User: What surface does this nanobody cover on the HPt domain-containing protein from Parazoarcus communis?

Target: MQPSGMIEPVLDERLLAELYGILGEDLRGIVQQLLDQLPEQCHALHGAVAGGELLQVKKLAHSIKGGAGNLGAVALSAAAARLEMAAAGGDRAATGGLMEAVDSLAHLTEAALQRFLDERR

Starting nanobody: QVQLVESGGGSVQAGGSLRLSCAASGSISSFHTMGWYRQAPGKQRELVAAIGSSGVAAYADFVKGRFTISRDNAKNTVYLQMNSLKPEDTAVYYCKATKYYSSSRYSRDDYWGQGTQVTVSS

This is the structural model for those sequences.
């Protein structure tokens, strides 16, 4: 995906509403699992970037990209894809800034998903 | 012990501007991510913006370019410049800071301020 200067939304709420229509309360468990995992993934990502461990950066970014994408966390998924690409391409210098974008968007995504769950109690 | 203290809130008319500050003090001299949340009466708390230690920022969709987050690492302080304020921006604004520990797979530690009121009148 190449956003030509456009900023992706943090959360595709239409997708989540469609998923809720299909899965009902089972979606809550899926969202909660991502909320539980994302801080650990970001913690591991900080360590891997600091250590220059590009294969681990790629693996973690790939996982974040997939999990975020499945739940409509479009901005986080796109940022993770860019980090994955930089790591796969050996661009160690780029990984620090791209990792911080992932971490900042992870905070936004967590807050948006938690709000989604809270509004549907 | 960590203390986050917000300041800069107040009352303004719609279209106006405010600049919020949040200074962190105590045993932690640096944080990975700092950010701003807000909570309007009767609503759930929502994240407004977050910023990493190298200055990479992300914003909630509702911000739409009106707010700018920044930080001064030497002062352990995060700022939120709020322009083109609307009545729906009325809320208590909270500072948040996040620290990851590097020795194992520990969870993220989150620290919160006490909040500062922003009121935007039409």
């Amino acid at each position: 995906m190449q956003p030509s200067g456009m900023i992706e939304p943090v959360l595709d709420e239409r997708l989540l509403a469609e998923l809720y229509g299909i899965l009902g309360e089972d979606l809550r468990g899926i969202v909660q699992q991502l909320l539980d995992q994302l801080p650990e993934q970001c913690h591991a990502l900080h360590g891997a970037v600091a250590g220059g461990e590009l294969l681990q950066v790629k693996k973690l970014a790939h996982s974040i990209k997939g999990g975020a994408g499945n739940l409509g966390a479009v901005a986080l998924s796109a940022a993770a894809a860019r980090l994955e690409m930089a790591a796969a391409g050996g661009d160690r210098a780029a990984t620090g800034g791209l990792m911080e974008a992932v971490d900042s968007l992870a905070h936004l995504t967590e807050a948006a998903l938690q709000r989604f769950l809270d509004e549907r109690r | 012990q960590v203390q986050l203290v917000e300041s800069g809130g107040g009352s303004v008319q719609a279209g106006g501007s405010l600049r919020l500050s949040c200074a962190a003090s105590g045993s932690i001299s640096s944080f990975h991510t700092m950010g701003w949340y807000r909570q309007a009466p009767g609503k759930q708390r929502e994240l407004v913006a977050a910023i990493g230690s190298s200055g990479v920022a992300a914003y909630a969709d509702f911000v739409k370019g009106r707010f700018t987050i920044s930080r001064d690492n030497a002062k352990n302080t995060v700022y939120l410049q709020m322009n083109s304020l609307k009545p729906e921006d009325t809320a208590v604004y909270y500072c948040k800071a996040t620290k990851y520990y590097s020795s194992s797979r520990y969870s993220r530690d989150d620290y919160w301020g006490q909040g500062t009121q922003v009121t935007v009148s039409s």

Advisor: It covers a mostly helical face, including target residues Glu100 to Arg115 and Pro39 to His46, plus a loop at Pro9 and Val10. CDR2 lies against target Glu100 and Ser104, while CDR1 and CDR3 meet target His43, His46, Asp103 and His107. Numbering is sequential along each chain, not an antibody scheme. The structures are modelled, so every effect on binding is a prediction rather than a measurement.

User: What do the binder changes Ile51Val, Val56Ile and Tyr101Ile do together?

Advisor: This mutant ranks far lower than the start. Originally, binder Val56 rests on target Glu100 and Ala101, binder Ile51 grazes target Ser104, and the binder's Tyr101 backbone bonds to target His43. The mutant has no reliable pose, so the cause is unclear.

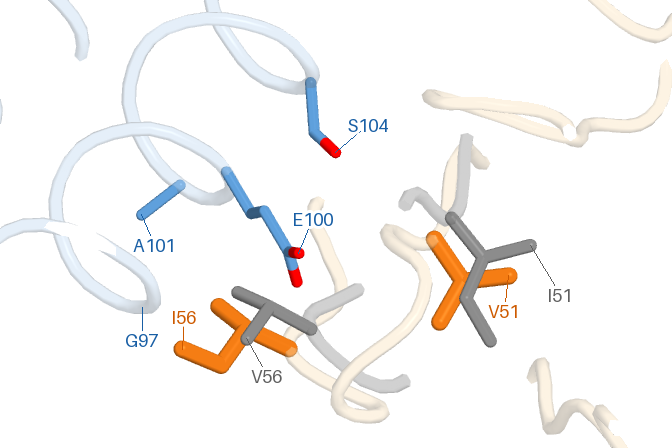
Val56Ile and Ile51Val near target Glu100, Ala101 and Ser104, with old side chains gray, new ones orange and target residues blue. Dashes in these pictures mark polar contacts in a single prediction; the text follows the consensus of the predictions, so the two can differ.

User: And Ala50Thr, in CDR2?

Advisor: It is predicted to impair binding. Threonine keeps alanine's contact with target Ser104 and adds a hydrogen bond to that residue's backbone. Perhaps the branched side chain costs more in fit than the bond repays.

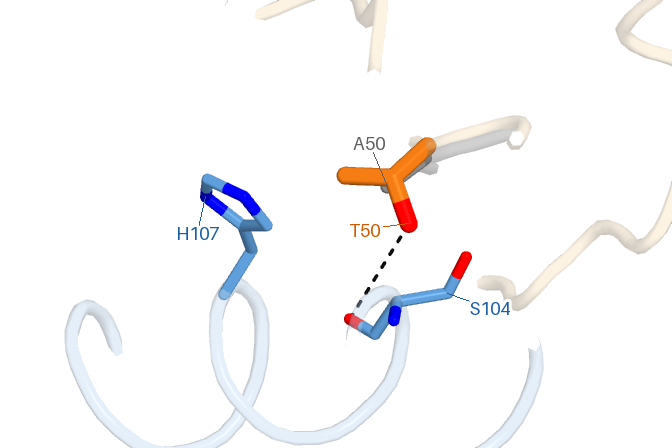
Ala50Thr beside target Ser104 and His107.

User: What about Gly52Arg, Ser53Thr and Tyr101Phe?

Advisor: The mutant is predicted to bind far more weakly, and cannot be placed with confidence. In the start, binder Gly52 skims target Glu100 and Ser104, and binder Ser53 bonds to that glutamate. Arginine may crowd this spot, though its effect is not isolated.

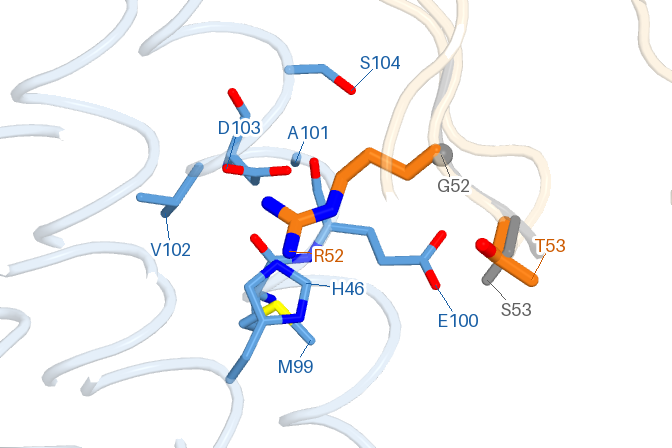
Gly52Arg and Ser53Thr laid onto the earlier pose, near target Glu100, Asp103 and Ser104.

User: How does Thr33Ser fare in CDR1?

Advisor: It ranks far lower, with no dependable pose. Binder Thr33 hydrogen-bonds to target Asp103 and leans on target His107. Serine retains the hydroxyl but lacks the methyl, suggesting that some bulk matters here.

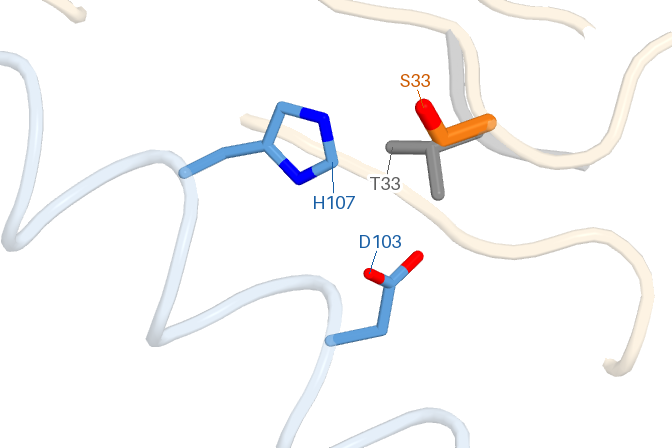
Thr33Ser laid onto the earlier pose, with target Asp103 and His107.

User: And Ile51Tyr?

Advisor: It is predicted to impair binding greatly, leaving the pose uncertain. Binder Ile51 only brushes target Ser104, so contacts explain little. A large ring might disturb the shape of CDR2.

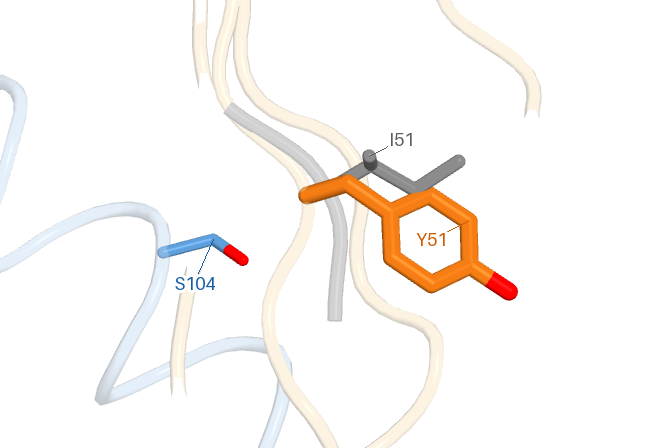
Ile51Tyr laid onto the earlier pose, beside target Ser104.

User: What happens with Ser53Thr, Val56Thr and Arg105Lys?

Advisor: This mutant ranks lower. Binder position 53 loses its side-chain bond to target Glu100, and position 56 its backbone bond to target Ser104. Binder Lys105 gives up arginine's faint contacts with target Glu40 and His43. The lost CDR2 bonds are a plausible cause.

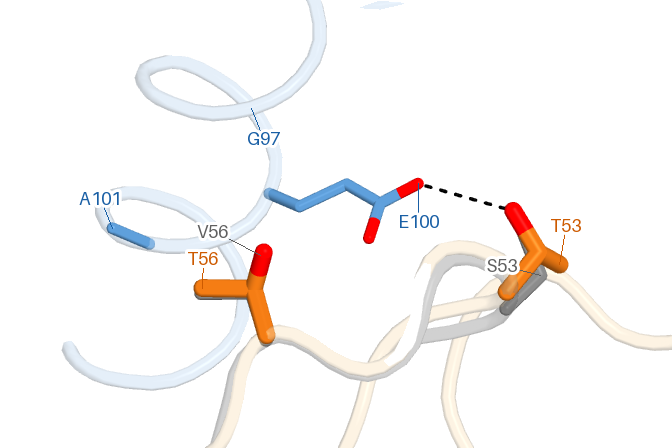
Val56Thr and Ser53Thr near target Gly97, Glu100 and Ala101.

User: And Gly52Ser, Ala58Ser and Tyr106Ser?

Advisor: Together they are predicted to impair binding severely, and no trustworthy pose emerges. Binder Ala58 sits against target Ser104 and Leu105, where a hydroxyl may be unwelcome. The other two positions make only light contact but could affect loop shape.

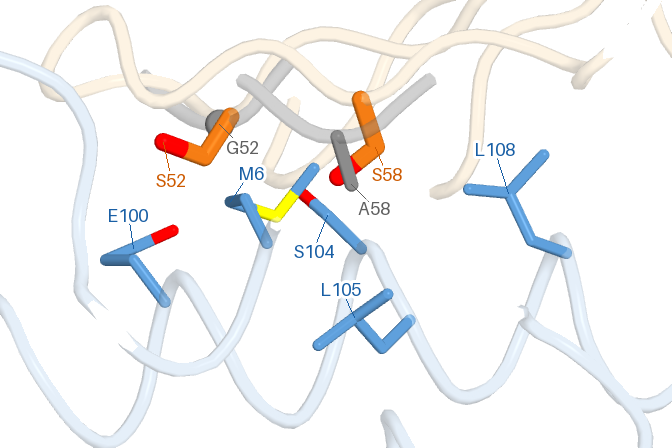
Ala58Ser and Gly52Ser near target Glu100, Ser104 and Leu105.

User: What does Ser102His do in CDR3?

Advisor: It ranks far lower and lacks a reliable pose. Binder Ser102 hardly reaches target His43, so lost contact is a poor explanation. The ring may not fit there.

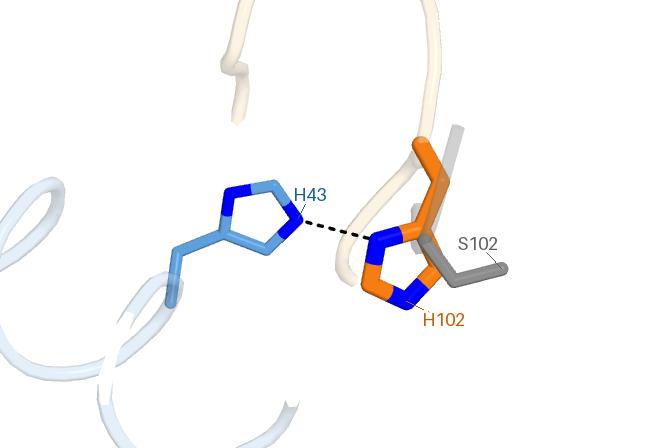
Ser102His beside target His43.

User: What about Ser54Arg, Val56Thr and Tyr101Ser?

Advisor: This mutant is predicted to bind far more tightly and becomes the running best, carrying all three changes forward. Binder Arg54 keeps the backbone bond to target Glu100, replaces serine's side-chain bond with a salt bridge, and reaches the backbone of target Gly96. Binder Thr56 keeps valine's contacts and adds a hydrogen bond to the same glutamate, while binder Ser101 preserves the backbone bond to target His43. Better pairing with the acid probably helps, but no single change can take the credit, and Val56Thr also appears in a lower-ranking mutant.

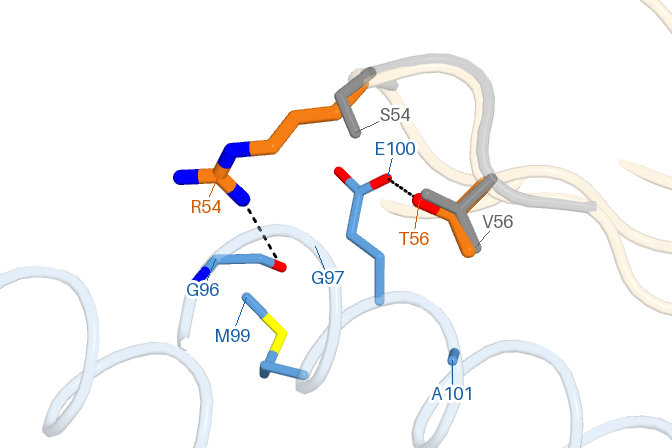
Val56Thr and Ser54Arg near target Gly96, Glu100 and Ala101.

User: From there, what do Ser53Ala, Tyr59Lys and Ser103Pro do?

Advisor: The mutant ranks lower than the running best. Binder Ala53 holds target Glu100 through its backbone only, so the missing hydroxyl may be responsible. Binder Lys59, like tyrosine, skims target Val10 and Leu108, and binder Pro103 gains just a faint contact with target His43.

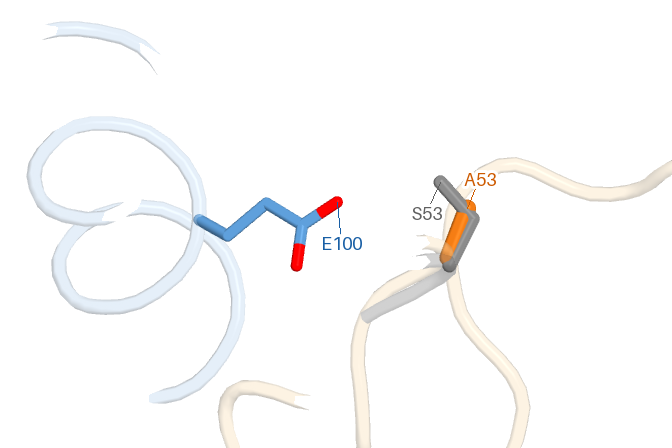
Ser53Ala beside target Glu100.

User: And Ala50Gly?

Advisor: It is predicted to bind much more weakly. Without the methyl, contact with target Ser104 nearly vanishes, and the framework loses packing against target Pro9, Ala111 and Arg115. Since threonine also ranks lower, alanine seems to match the available space.

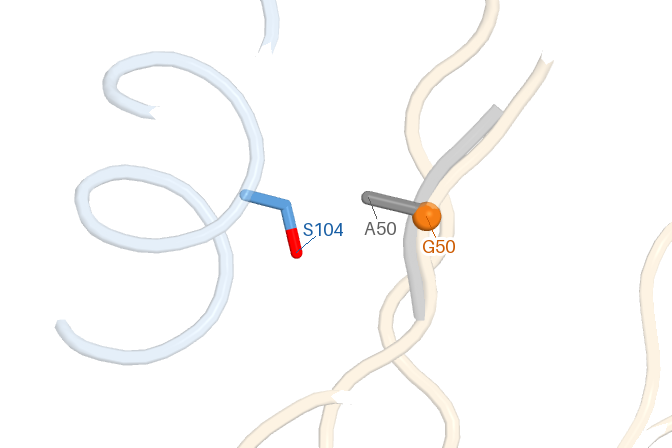
Ala50Gly beside target Ser104.

User: How about Ile51Ser, Gly52Thr and Thr98Asn?

Advisor: They rank far lower, with no settled pose. In the running best, binder Thr98 lies against target His107, while binder Ile51 and Gly52 graze target Ser104. Either altered packing or a distorted CDR2 could be at fault.

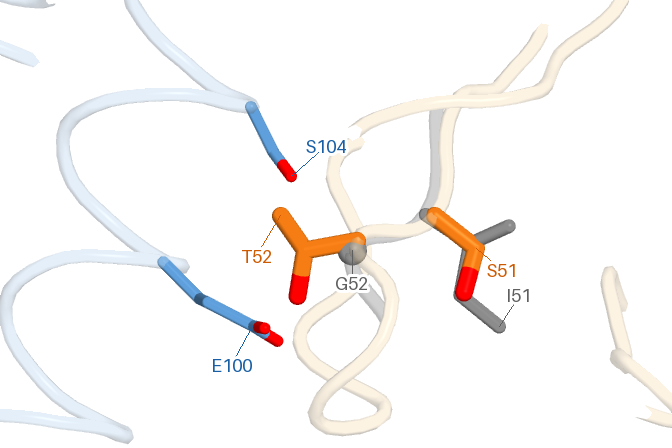
Gly52Thr and Ile51Ser laid onto the earlier pose, near target Glu100 and Ser104.

User: And Tyr59Leu?

Advisor: It is predicted to impair binding. Both side chains only brush target Val10 and Leu108, but binder Arg54 loses its salt bridge to target Glu100, hinting at an indirect shift in CDR2.

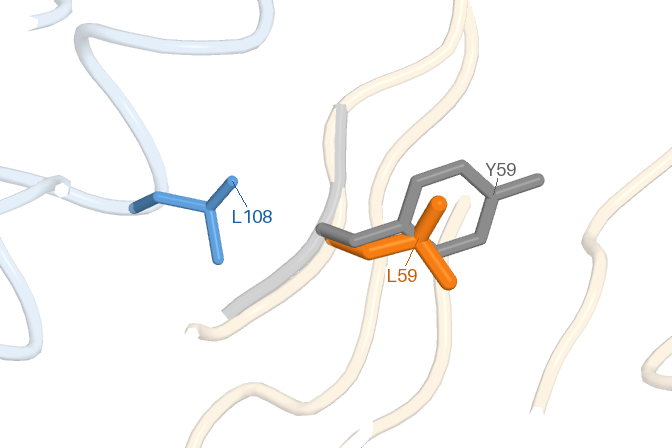
Tyr59Leu beside target Leu108.

User: What of Ile51Leu, Thr56Ile and Tyr59Trp?

Advisor: This mutant ranks far lower and cannot be placed reliably. Isoleucine lacks the hydroxyl that binder Thr56 offers target Glu100, although the two peripheral changes may also contribute.

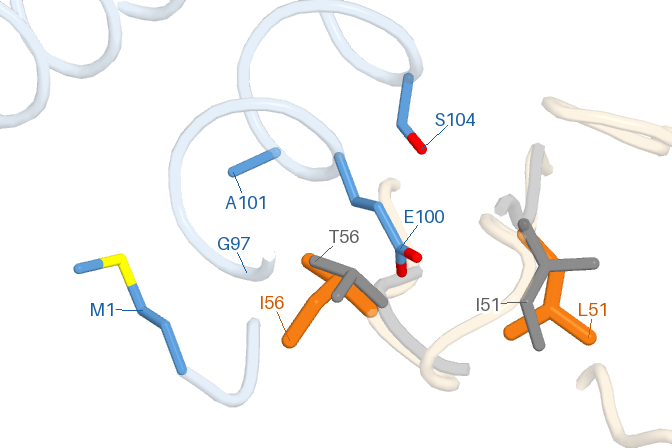
Thr56Ile and Ile51Leu near target Glu100, Ala101 and Ser104.

User: What does Ser107Ala do in CDR3?

Advisor: It ranks about the same and is not kept. Serine's packing against target Pro39 gives way to a light touch on target His43, and binder Glu46 loses packing with target Arg115. Neither lost contact appears essential.

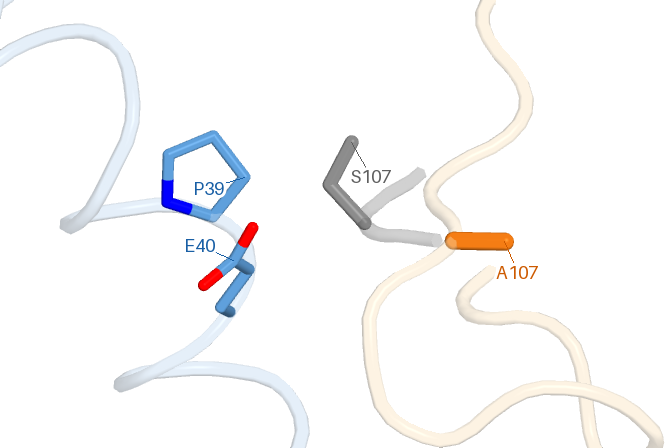
Ser107Ala near target Pro39 and Glu40.

User: And Thr33Asn?

Advisor: It is predicted to improve binding and joins the running best. Asparagine still rests on target His107 but hydrogen-bonds to target Ser104 instead of Asp103. Its longer amide may supply reach and bulk that serine lacks. Binder Tyr100 and Tyr106 gain packing against target Pro39, the latter also against target Asp36, although binder Arg54 loses its salt bridge.

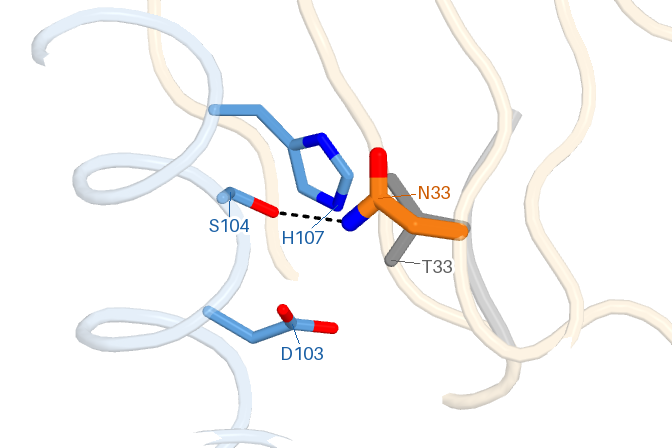
Thr33Asn with target Asp103, Ser104 and His107.

User: What about His32Asp, Gly52Tyr and Ser101Leu?

Advisor: The mutant is predicted to bind far more weakly, with no dependable pose. Aspartate removes the binder ring that meets target His46, and tyrosine may crowd target Glu100 and Ser104. Binder Ser101 only grazes target His43 beforehand. The effects cannot be separated.

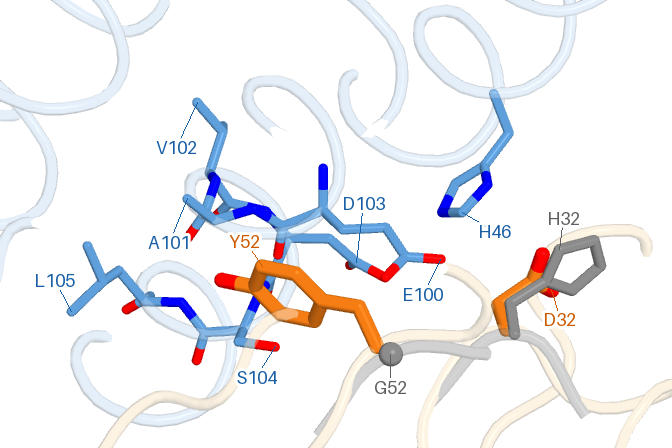
Gly52Tyr and His32Asp laid onto the earlier pose, near target His46, Glu100 and Ser104.

User: And Gly52Asn, Thr98Ala and Ser102Ala?

Advisor: They rank far lower, again without a reliable pose. Alanine may weaken binder position 98's packing against target His107, whereas binder Ser102 has little contact to lose. Every mutant replacing binder Gly52 fares this poorly, suggesting a need for glycine's size or flexibility, but each carries other changes.

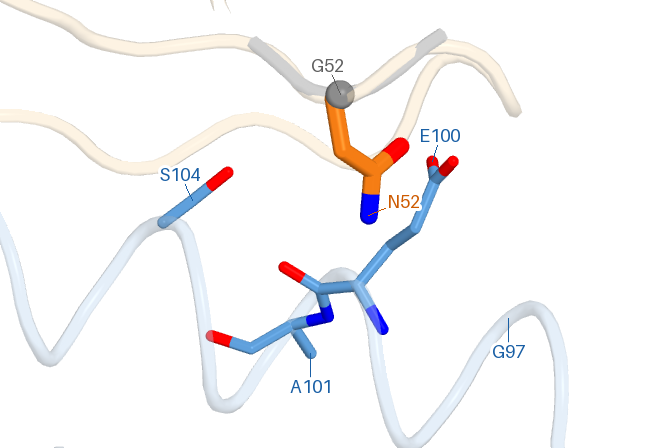
Gly52Asn laid onto the earlier pose, near target Glu100, Ala101 and Ser104.

User: Which design ranks highest overall, and what does this target want?

Advisor: The design with Thr33Asn, Ser54Arg, Val56Thr and Tyr101Ser, which ranks far higher than the start and has a confidently predicted interface.

Final nanobody: QVQLVESGGGSVQAGGSLRLSCAASGSISSFHNMGWYRQAPGKQRELVAAIGSRGTAAYADFVKGRFTISRDNAKNTVYLQMNSLKPEDTAVYYCKATKYSSSSRYSRDDYWGQGTQVTVSS

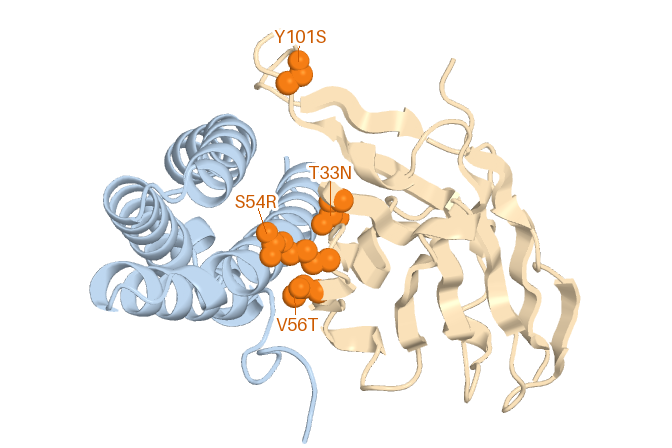
The final complex, with the target pale blue, the binder pale orange and side chains that differ from the start as orange spheres.

The predictions favor hydrogen-bond donors around target Glu100, supplied by binder Ser53, Arg54 and Thr56, with a salt bridge there apparently optional. They favor small alanines at binder positions 50 and 58 against target Ser104, and asparagine at binder position 33, contacting target Ser104 and His107.

Binder His32 and Thr98 meet target His46 and His107, respectively. Other contacts persist but are never varied: the binder's aromatic Tyr100 spans target Pro39 to His46 and bonds to target Asp103, its positive Arg108 pairs with target Glu110, its hydrophobic Leu47 covers target Leu108 and Ala111, and its Asp61 bonds to the backbone of target Val10.

On the binder, the predictions argue against glycine or threonine at 50, serine at 33, tyrosine at 51, leucine at 59 and histidine at 102. Less directly, they favor keeping its Gly52 and the hydroxyl of its Ser53.